Scientist: The binder covers a mostly helical surface, nonpolar with charged edges, on a Sphingomonadales protein containing an antitoxin Xre/MbcA/ParS-like toxin-binding domain.

The target is: MAGDPTSSALLSAGLRAFFLLAEEWQLSEAEQAILLGSPTIPELERWRCGETLSASGETLERISYLLGIYKAIHTLLPVPVRANEWLRAANSAPELGGHSALDWLLGGNIADLRSIRAYLDAQLR

The starting 67-residue minibinder is: DEEDEEDEEDEEEIEKKKKKKKKIKEIIKELKKEKEKTSKEAKKTGSPELKWLVKILEGIIEFLESL

In silico complex, binder last:
């Protein structure tokens, strides 16, 4: 129960993937914290070093949405510079209301992560 | 001489990217092994948490394969 090695390994794997995503999207440390559910900066640094005891299932769920969002964007826009630009560009689509996708993601709500993922899934058709 | 230095820097950048991709492939291999182990344990115990974690692992692997 406490100290389940499988659960700790899965949290660690998810965070390793997230930090690779953060590198690809050139996210600031503050942005990384918001996307992961607003850990303190010392907590985030512990997670970066593989110490994941304070991470939760919500942390994994957020990571899962973000990885799916990354895949969807980069499928639509295979050139990374273009994907990065799209992520930050104001978007007039009704679902985005003139805000960028990144603006919505940085609102801190897991529901917005889910909504952006759904929007992108619709574009992949 | 400057061109020689730029050529060395280009080769170094190419080698860094190659090393990063090799690291990612090693991570994928480890995670696929962990996914199989977790999937077997989920089936054995019937744990909904382990089943959910298998789905998360699948997403992580898929992401890494997309890099």
């Amino acid at each position: 129960m406490a100290g389940d090695p499988t659960s700790s390994a899965l949290l660690s794997a998810g965070l390793r993937a997230f930090f690779l995503l953060a590198e690809e999207w050139q996210l600031s440390e503050a942005e990384q914290a918001i996307l992961l559910g607003s850990p303190t900066i010392p907590e985030l640094e512990r997670w970066r070093c593989g110490e994941t005891l304070s991470a939760s299932g919500e942390t994994l769920e957020r990571i899962s949405y973000l990885l799916g969002i990354y895949k969807a964007i980069h499928t639509l826009l295979p050139v990374p510079v273009r994907a990065n630009e799209w992520l930050r560009a104001a978007n007039s689509a009704p679902e985005l209301g003139g805000h960028s996708a990144l603006d919505w993601l940085l609102g801190g709500n897991i529901a917005d992560l889910r909504s952006i993922r759904a929007y992108l899934d619709a574009q992949l058709r | 001489d400057e061109e020689d230095e730029e050529d060395e820097e280009d080769e170094e950048e190419i080698e860094k990217k190659k090393k990063k991709k090799k690291k990612i492939k090693e991570i994928i291999k480890e995670l696929k092994k962990e996914k199989e182990k977790t999937s077997k344990e989920a089936k054995k115990t019937g744990s909904p948490e382990l089943k959910w974690l298998v789905k998360i692992l699948e997403g992580i692997i898929e992401f890494l394969e997309s890099l």

Colleague: Every structure and binding outcome here is computed, not measured. Each mutant alters the best binder so far, the parent, and is compared with it.

Scientist: Is L53Q better, worse or a tie?

Colleague: Far better, by prediction, and it becomes the parent. In binder helix 3, Gln53 rests against target Leu10 just as leucine does, so the contacts don't explain the gain. Perhaps a polar tip suits a partly exposed position.

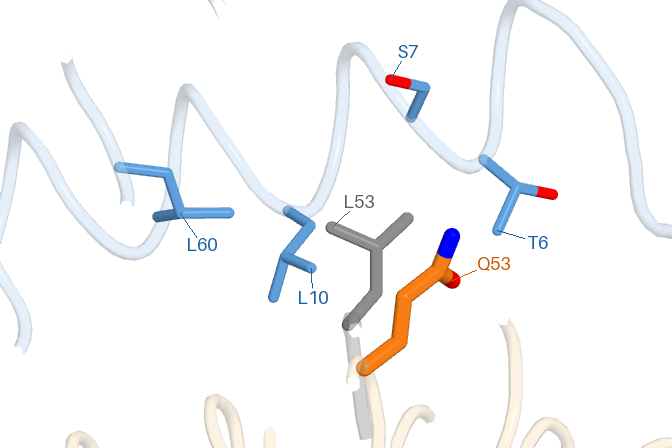
L53Q near target Ser7 and Leu10, with the old side chain gray, the new one orange and target residues blue. The close-ups each come from a single predicted structure, whose polar contacts are dashed; a bond that most other predictions lack is treated as absent in the text.

Scientist: How does binding fare with I56V and G59T?

Colleague: Predicted binding improves, and both carry forward. In helix 3, the smaller Val56 keeps target Leu60 but leaves Leu10 in this model, while Thr59 settles against target Leu67, which glycine only grazes. That added packing may help, though neither mutation is tested alone.

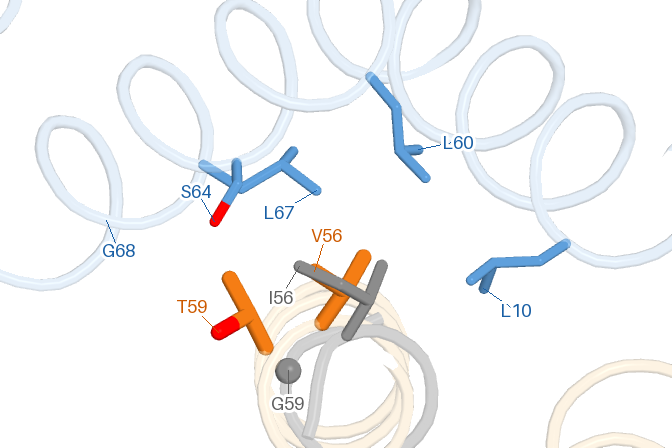
I56V and G59T with target Leu10, Leu60 and Leu67.

Scientist: Do Q53W, F63I and L67I tighten or loosen the modelled complex?

Colleague: They loosen it greatly, so the parent stays. Its Phe63 lies against target Ala17, Leu20, Leu21, Leu67 and Tyr70, a patch isoleucine may be too small to cover. But the mutant cannot be placed reliably, so the cause remains uncertain.

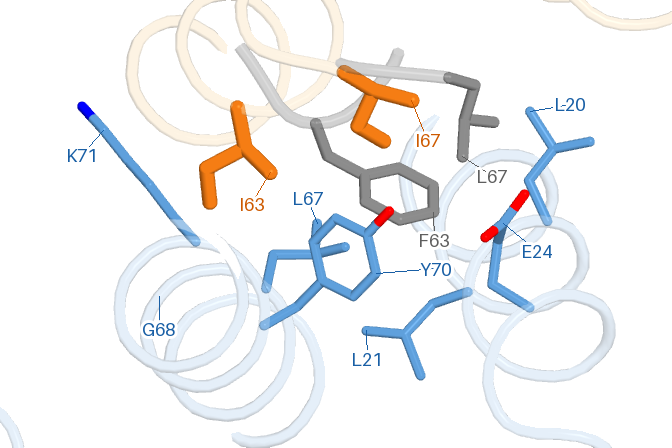
F63I and L67I with target Leu20, Leu21, Leu67 and Tyr70.

Scientist: Which way do D7G, I27L and E34L push binding?

Colleague: Upward, in the prediction, and all three are kept. In helix 2, Leu34 reaches target Thr6, Ala9 and Leu10, whereas glutamate has no lasting contact. This nonpolar packing is the likeliest contributor, since binder residue 27 meets target Arg16 either way and residue 7 stays off the interface.

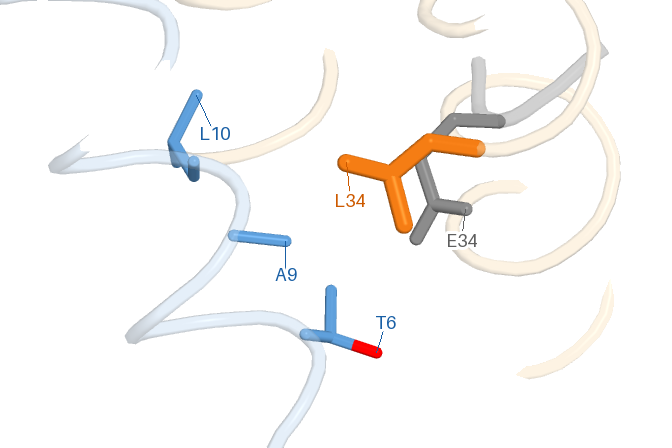
E34L with target Thr6, Ala9 and Leu10.

Scientist: Is the mutant with L57I, I60T and E62D likely to gain or lose affinity?

Colleague: It is expected to gain, and becomes the parent. Binder Ile57 keeps target Leu10, Thr60 keeps target Leu67 but leaves Gly14, and the shorter Asp62 loses the salt bridge to target Lys71. Elsewhere, binder Lys20 gains target Leu20 and a salt bridge to Glu24, and binder Leu27 reaches target Ala13. The helices may be settling differently.

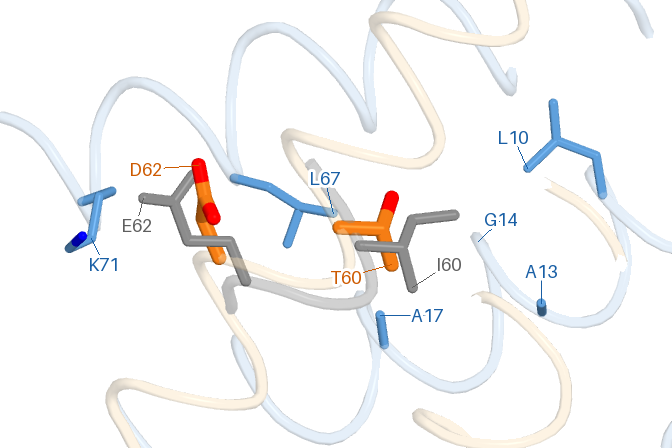
I60T and E62D with target Gly14, Leu67 and Lys71.

Scientist: How would you rate D62F?

Colleague: A predicted tie, so the parent stays. Phe62 leans on target Lys71, which aspartate only brushes. Binder Phe63 gains target Glu24, and binder Ser66 hydrogen-bonds to target Tyr70. However, binder Val56 and Leu67 lose target Leu60 and Tyr70 respectively, perhaps cancelling the gains.

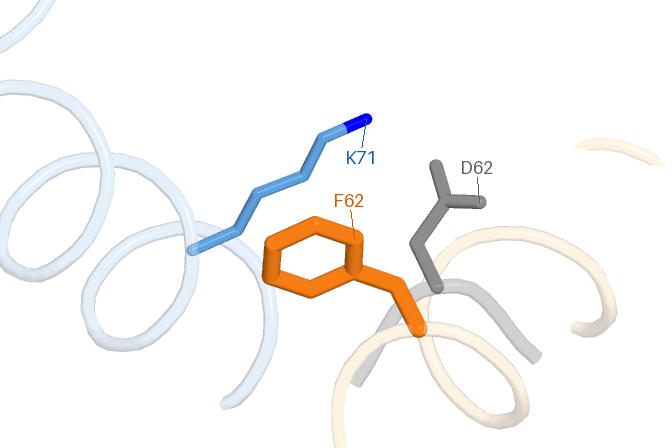
D62F beside target Lys71.

Scientist: What is the outcome of D4E with S66L?

Colleague: Computed binding is essentially unchanged, and neither is kept. Binder residue 4, in helix 1, stays off the target. Leu66 sits against target Tyr70 and Lys71, which serine hardly reaches, without evident benefit.

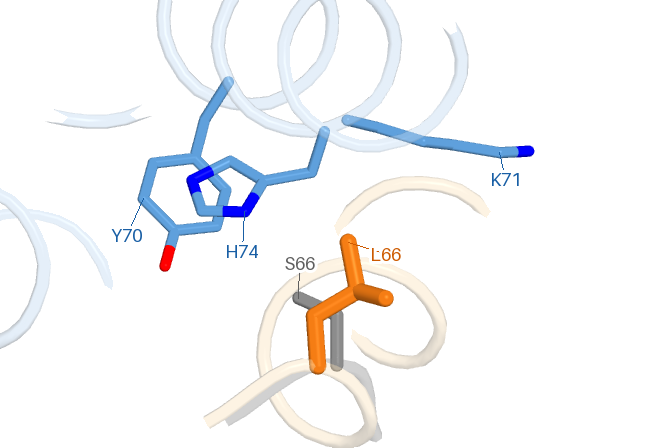
S66L with target Tyr70, Lys71 and His74.

Scientist: Is the complex tighter or looser with L31F, L34A and E49H?

Colleague: Looser, as modelled, so they are dropped. Phe31 adds target Leu10 to its Ala13 contact, but Ala34 loses target Ala9 and Leu10, and His49 loses a faint touch on target Met1. Binder Lys20, Leu27 and Val56 also shed packing. Alanine may be too short, or the new ring may displace helix 2.

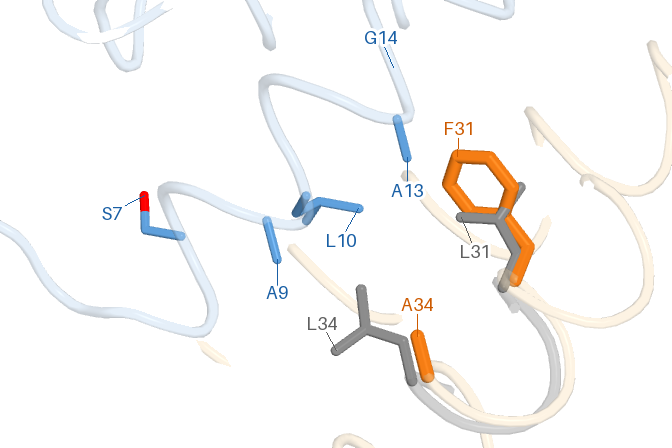
L31F and L34A with target Ala9, Leu10 and Ala13.

Scientist: Where do E9L, E49L and Q53K move binding?

Colleague: Nowhere much, by prediction, and the parent stays. Lys53 keeps target Leu10 and adds a salt bridge to target Asp4 and a hydrogen bond to Ser7. Such bonds may barely repay the cost of shedding water. Binder residue 49 still skims target Met1, and residue 9 has no stable partner.

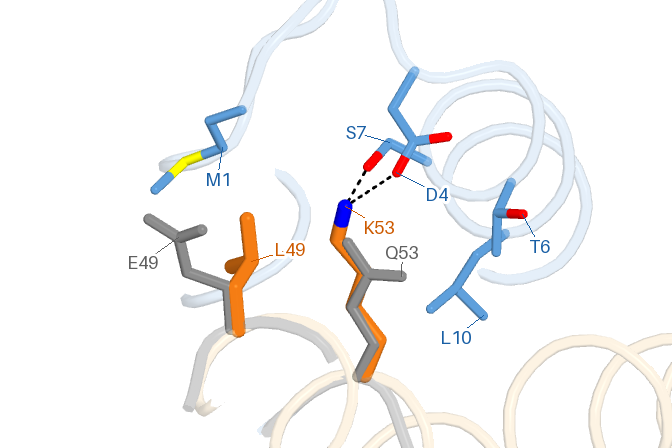
Q53K and E49L with target Met1, Asp4, Ser7 and Leu10.

Scientist: Should V56I, F63H and S66Y raise or lower affinity?

Colleague: A large loss is expected, so none is kept. The more polar His63 leaves target Ala17, Leu20, Leu21 and Tyr70, hydrogen-bonding instead to the backbone of target Leu67 and Gly68. Tyr66 bonds to target His74 and Thr75, while Ile56 loses target Ser64. The new polar contacts apparently cannot replace the lost nonpolar packing.

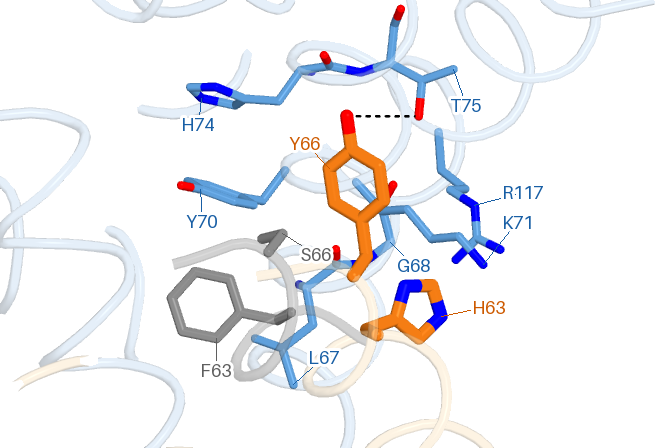
F63H and S66Y with target Leu67, Gly68, His74 and Thr75.

Scientist: Does T59Q win, lose or tie?

Colleague: It ties in the prediction, so threonine stays. Gln59 trades packing against target Leu67 for hydrogen bonds to target Ser64, and the binder's own Leu67 loses target Tyr70. The exchange looks roughly even.

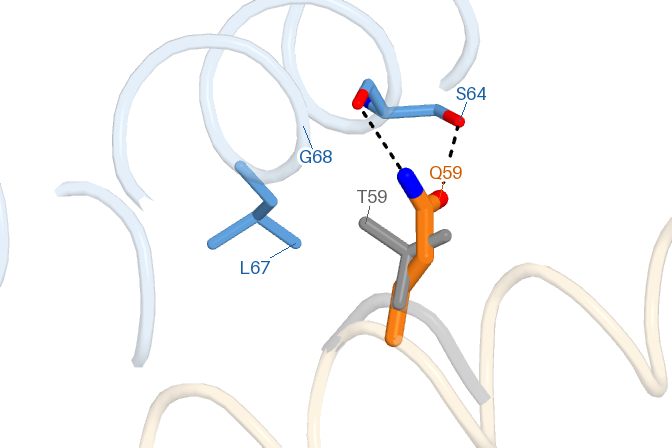
T59Q with target Ser64, Leu67 and Gly68.

Scientist: How would you describe binding with L27I, V56L and L67F?

Colleague: Severely impaired in the model, and the parent stays. Ile27 loses target Ala13, Phe67 at the binder's end loses target Tyr70, and Leu56 keeps valine's target partners, Leu10, Leu60 and Ser64. The new shapes may fit poorly, but these modest changes don't fully explain so large a drop.

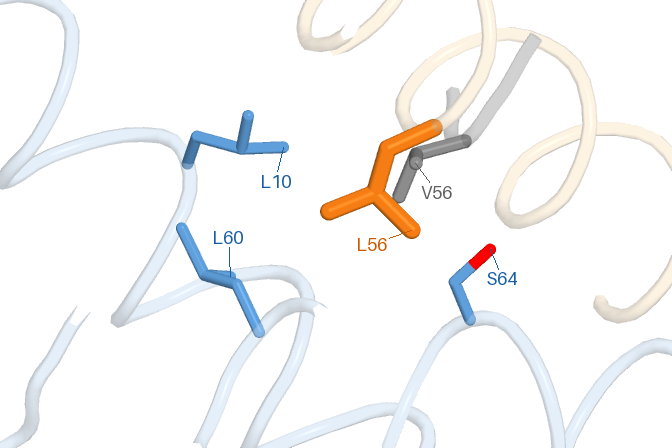
V56L with target Leu10, Leu60 and Ser64.

Scientist: Do L31E, L34V and V56F tighten or loosen the complex?

Colleague: They loosen the predicted complex and are dropped. Glu31 puts a charge against nonpolar target Ala13, and Val34 no longer reaches target Ala9 and Leu10. Phe56 adds target Gly14 and Ile63, yet binder Leu27, Trp52 and Thr60 lose contacts, as though the ring props the surfaces apart.

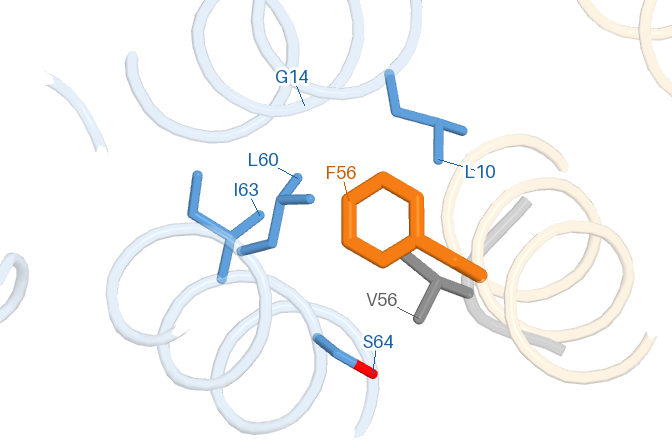
V56F with target Leu10, Gly14, Leu60 and Ile63.

Scientist: In which direction does E49W push binding?

Colleague: Computed binding stays about level, so glutamate remains. It only grazes target Met1, whereas Trp49 covers target Pro5 and Thr6 and hydrogen-bonds to the Pro5 backbone. That end of the target may be too mobile to reward extra contact.

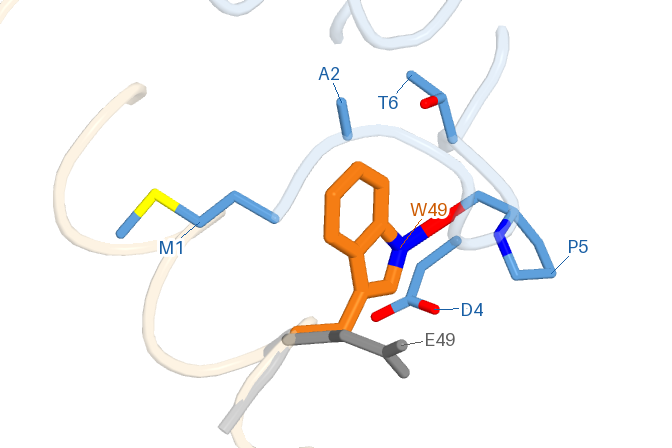
E49W with target Met1, Pro5 and Thr6.

Scientist: Is affinity likely to rise or fall with Q53W, I57F and D62A?

Colleague: It is predicted to fall sharply, and the parent stays. Trp53 and Phe57 both keep target Leu10 and spread onto the loop around target Thr6, while Ala62 meets target Lys71. Binder Leu34 loses target Ala9 and Leu10, suggesting that the rings crowd it out.

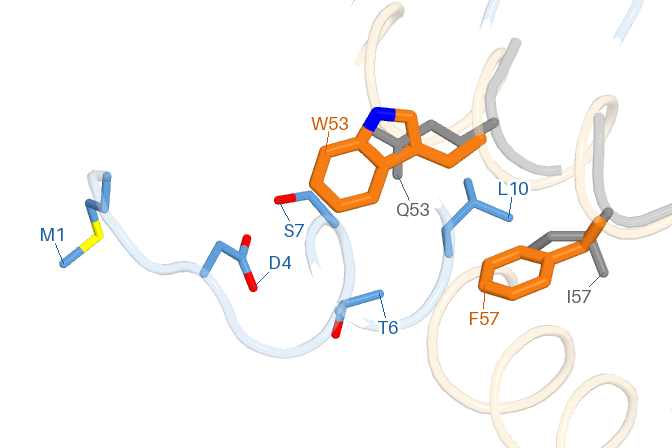
Q53W and I57F with target Asp4, Thr6, Ser7 and Leu10.

Scientist: What is the verdict on L34A, E49L and L64Q?

Colleague: Far worse, by prediction, so none carries forward. Ala34 again loses target Ala9 and Leu10, and Leu49 has no lasting contact. In helix 3, Gln64 brings a polar group against target Leu20, which leucine only brushes, and binder Lys20 and Leu27 lose packing. Both the shortened side chain and the added polarity could contribute.

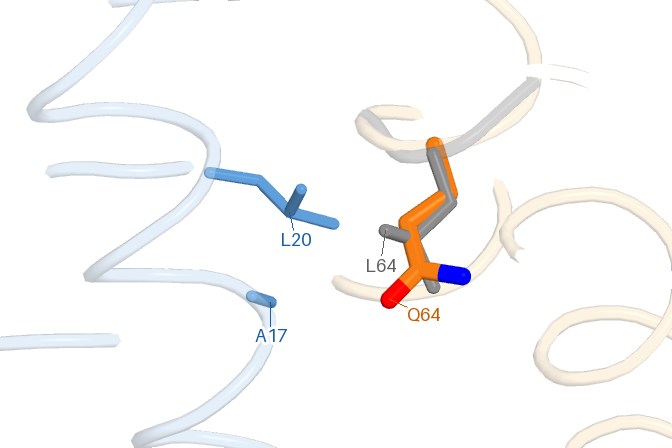
L64Q with target Ala17 and Leu20.

Scientist: What happens to binding with I24V?

Colleague: Predicted binding is about the same, and isoleucine stays. In helix 2, Ile24 rests on target Leu20, while the shorter valine scarcely reaches it. That contact seems to matter little.

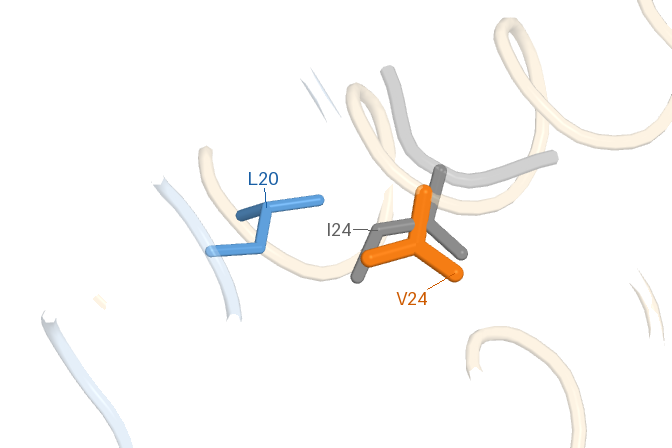
I24V beside target Leu20.

Scientist: Which design is best overall?

Colleague: The one carrying D7G, I27L, E34L, L53Q, I56V, L57I, G59T, I60T and E62D. It is predicted to bind far better than the start, with a confidently modelled interface.

Its sequence is: DEEDEEGEEDEEEIEKKKKKKKKIKELIKELKKLKEKTSKEAKKTGSPELKWQVKVIETTIDFLESL

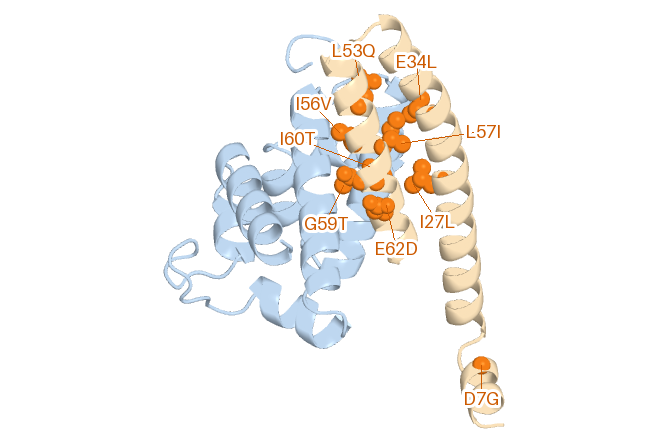
The final complex, with the target pale blue, the binder pale orange and side chains that differ from the start as orange spheres.

Scientist: So what does this target want from a binder?

Colleague: The predictions favor closely fitted packing from binder helices 2 and 3. That means phenylalanine at 63 on the patch around target Leu21 and Tyr70, leucine at 34 reaching target Ala9 and Leu10, and leucines at 27, 31 and 67. They favor compact Val56 and Ile57 by target Leu10, and threonines at 59 and 60 by target Leu67. These preferences come from grouped mutations; only glutamine over leucine at 53 is an isolated gain. Around this core, binder Trp52 covers target Leu60 and Glu61, binder Lys20 pairs with target Glu23 and Glu24, and binder Glu30 with target Arg16.

With the same caution, the predictions argue against shortening binder residue 34, replacing Phe63, or adding bulk at 53, 56 and 57. Extra contacts at the rim, from binder positions 49, 62 or 66, bring no clear predicted gain.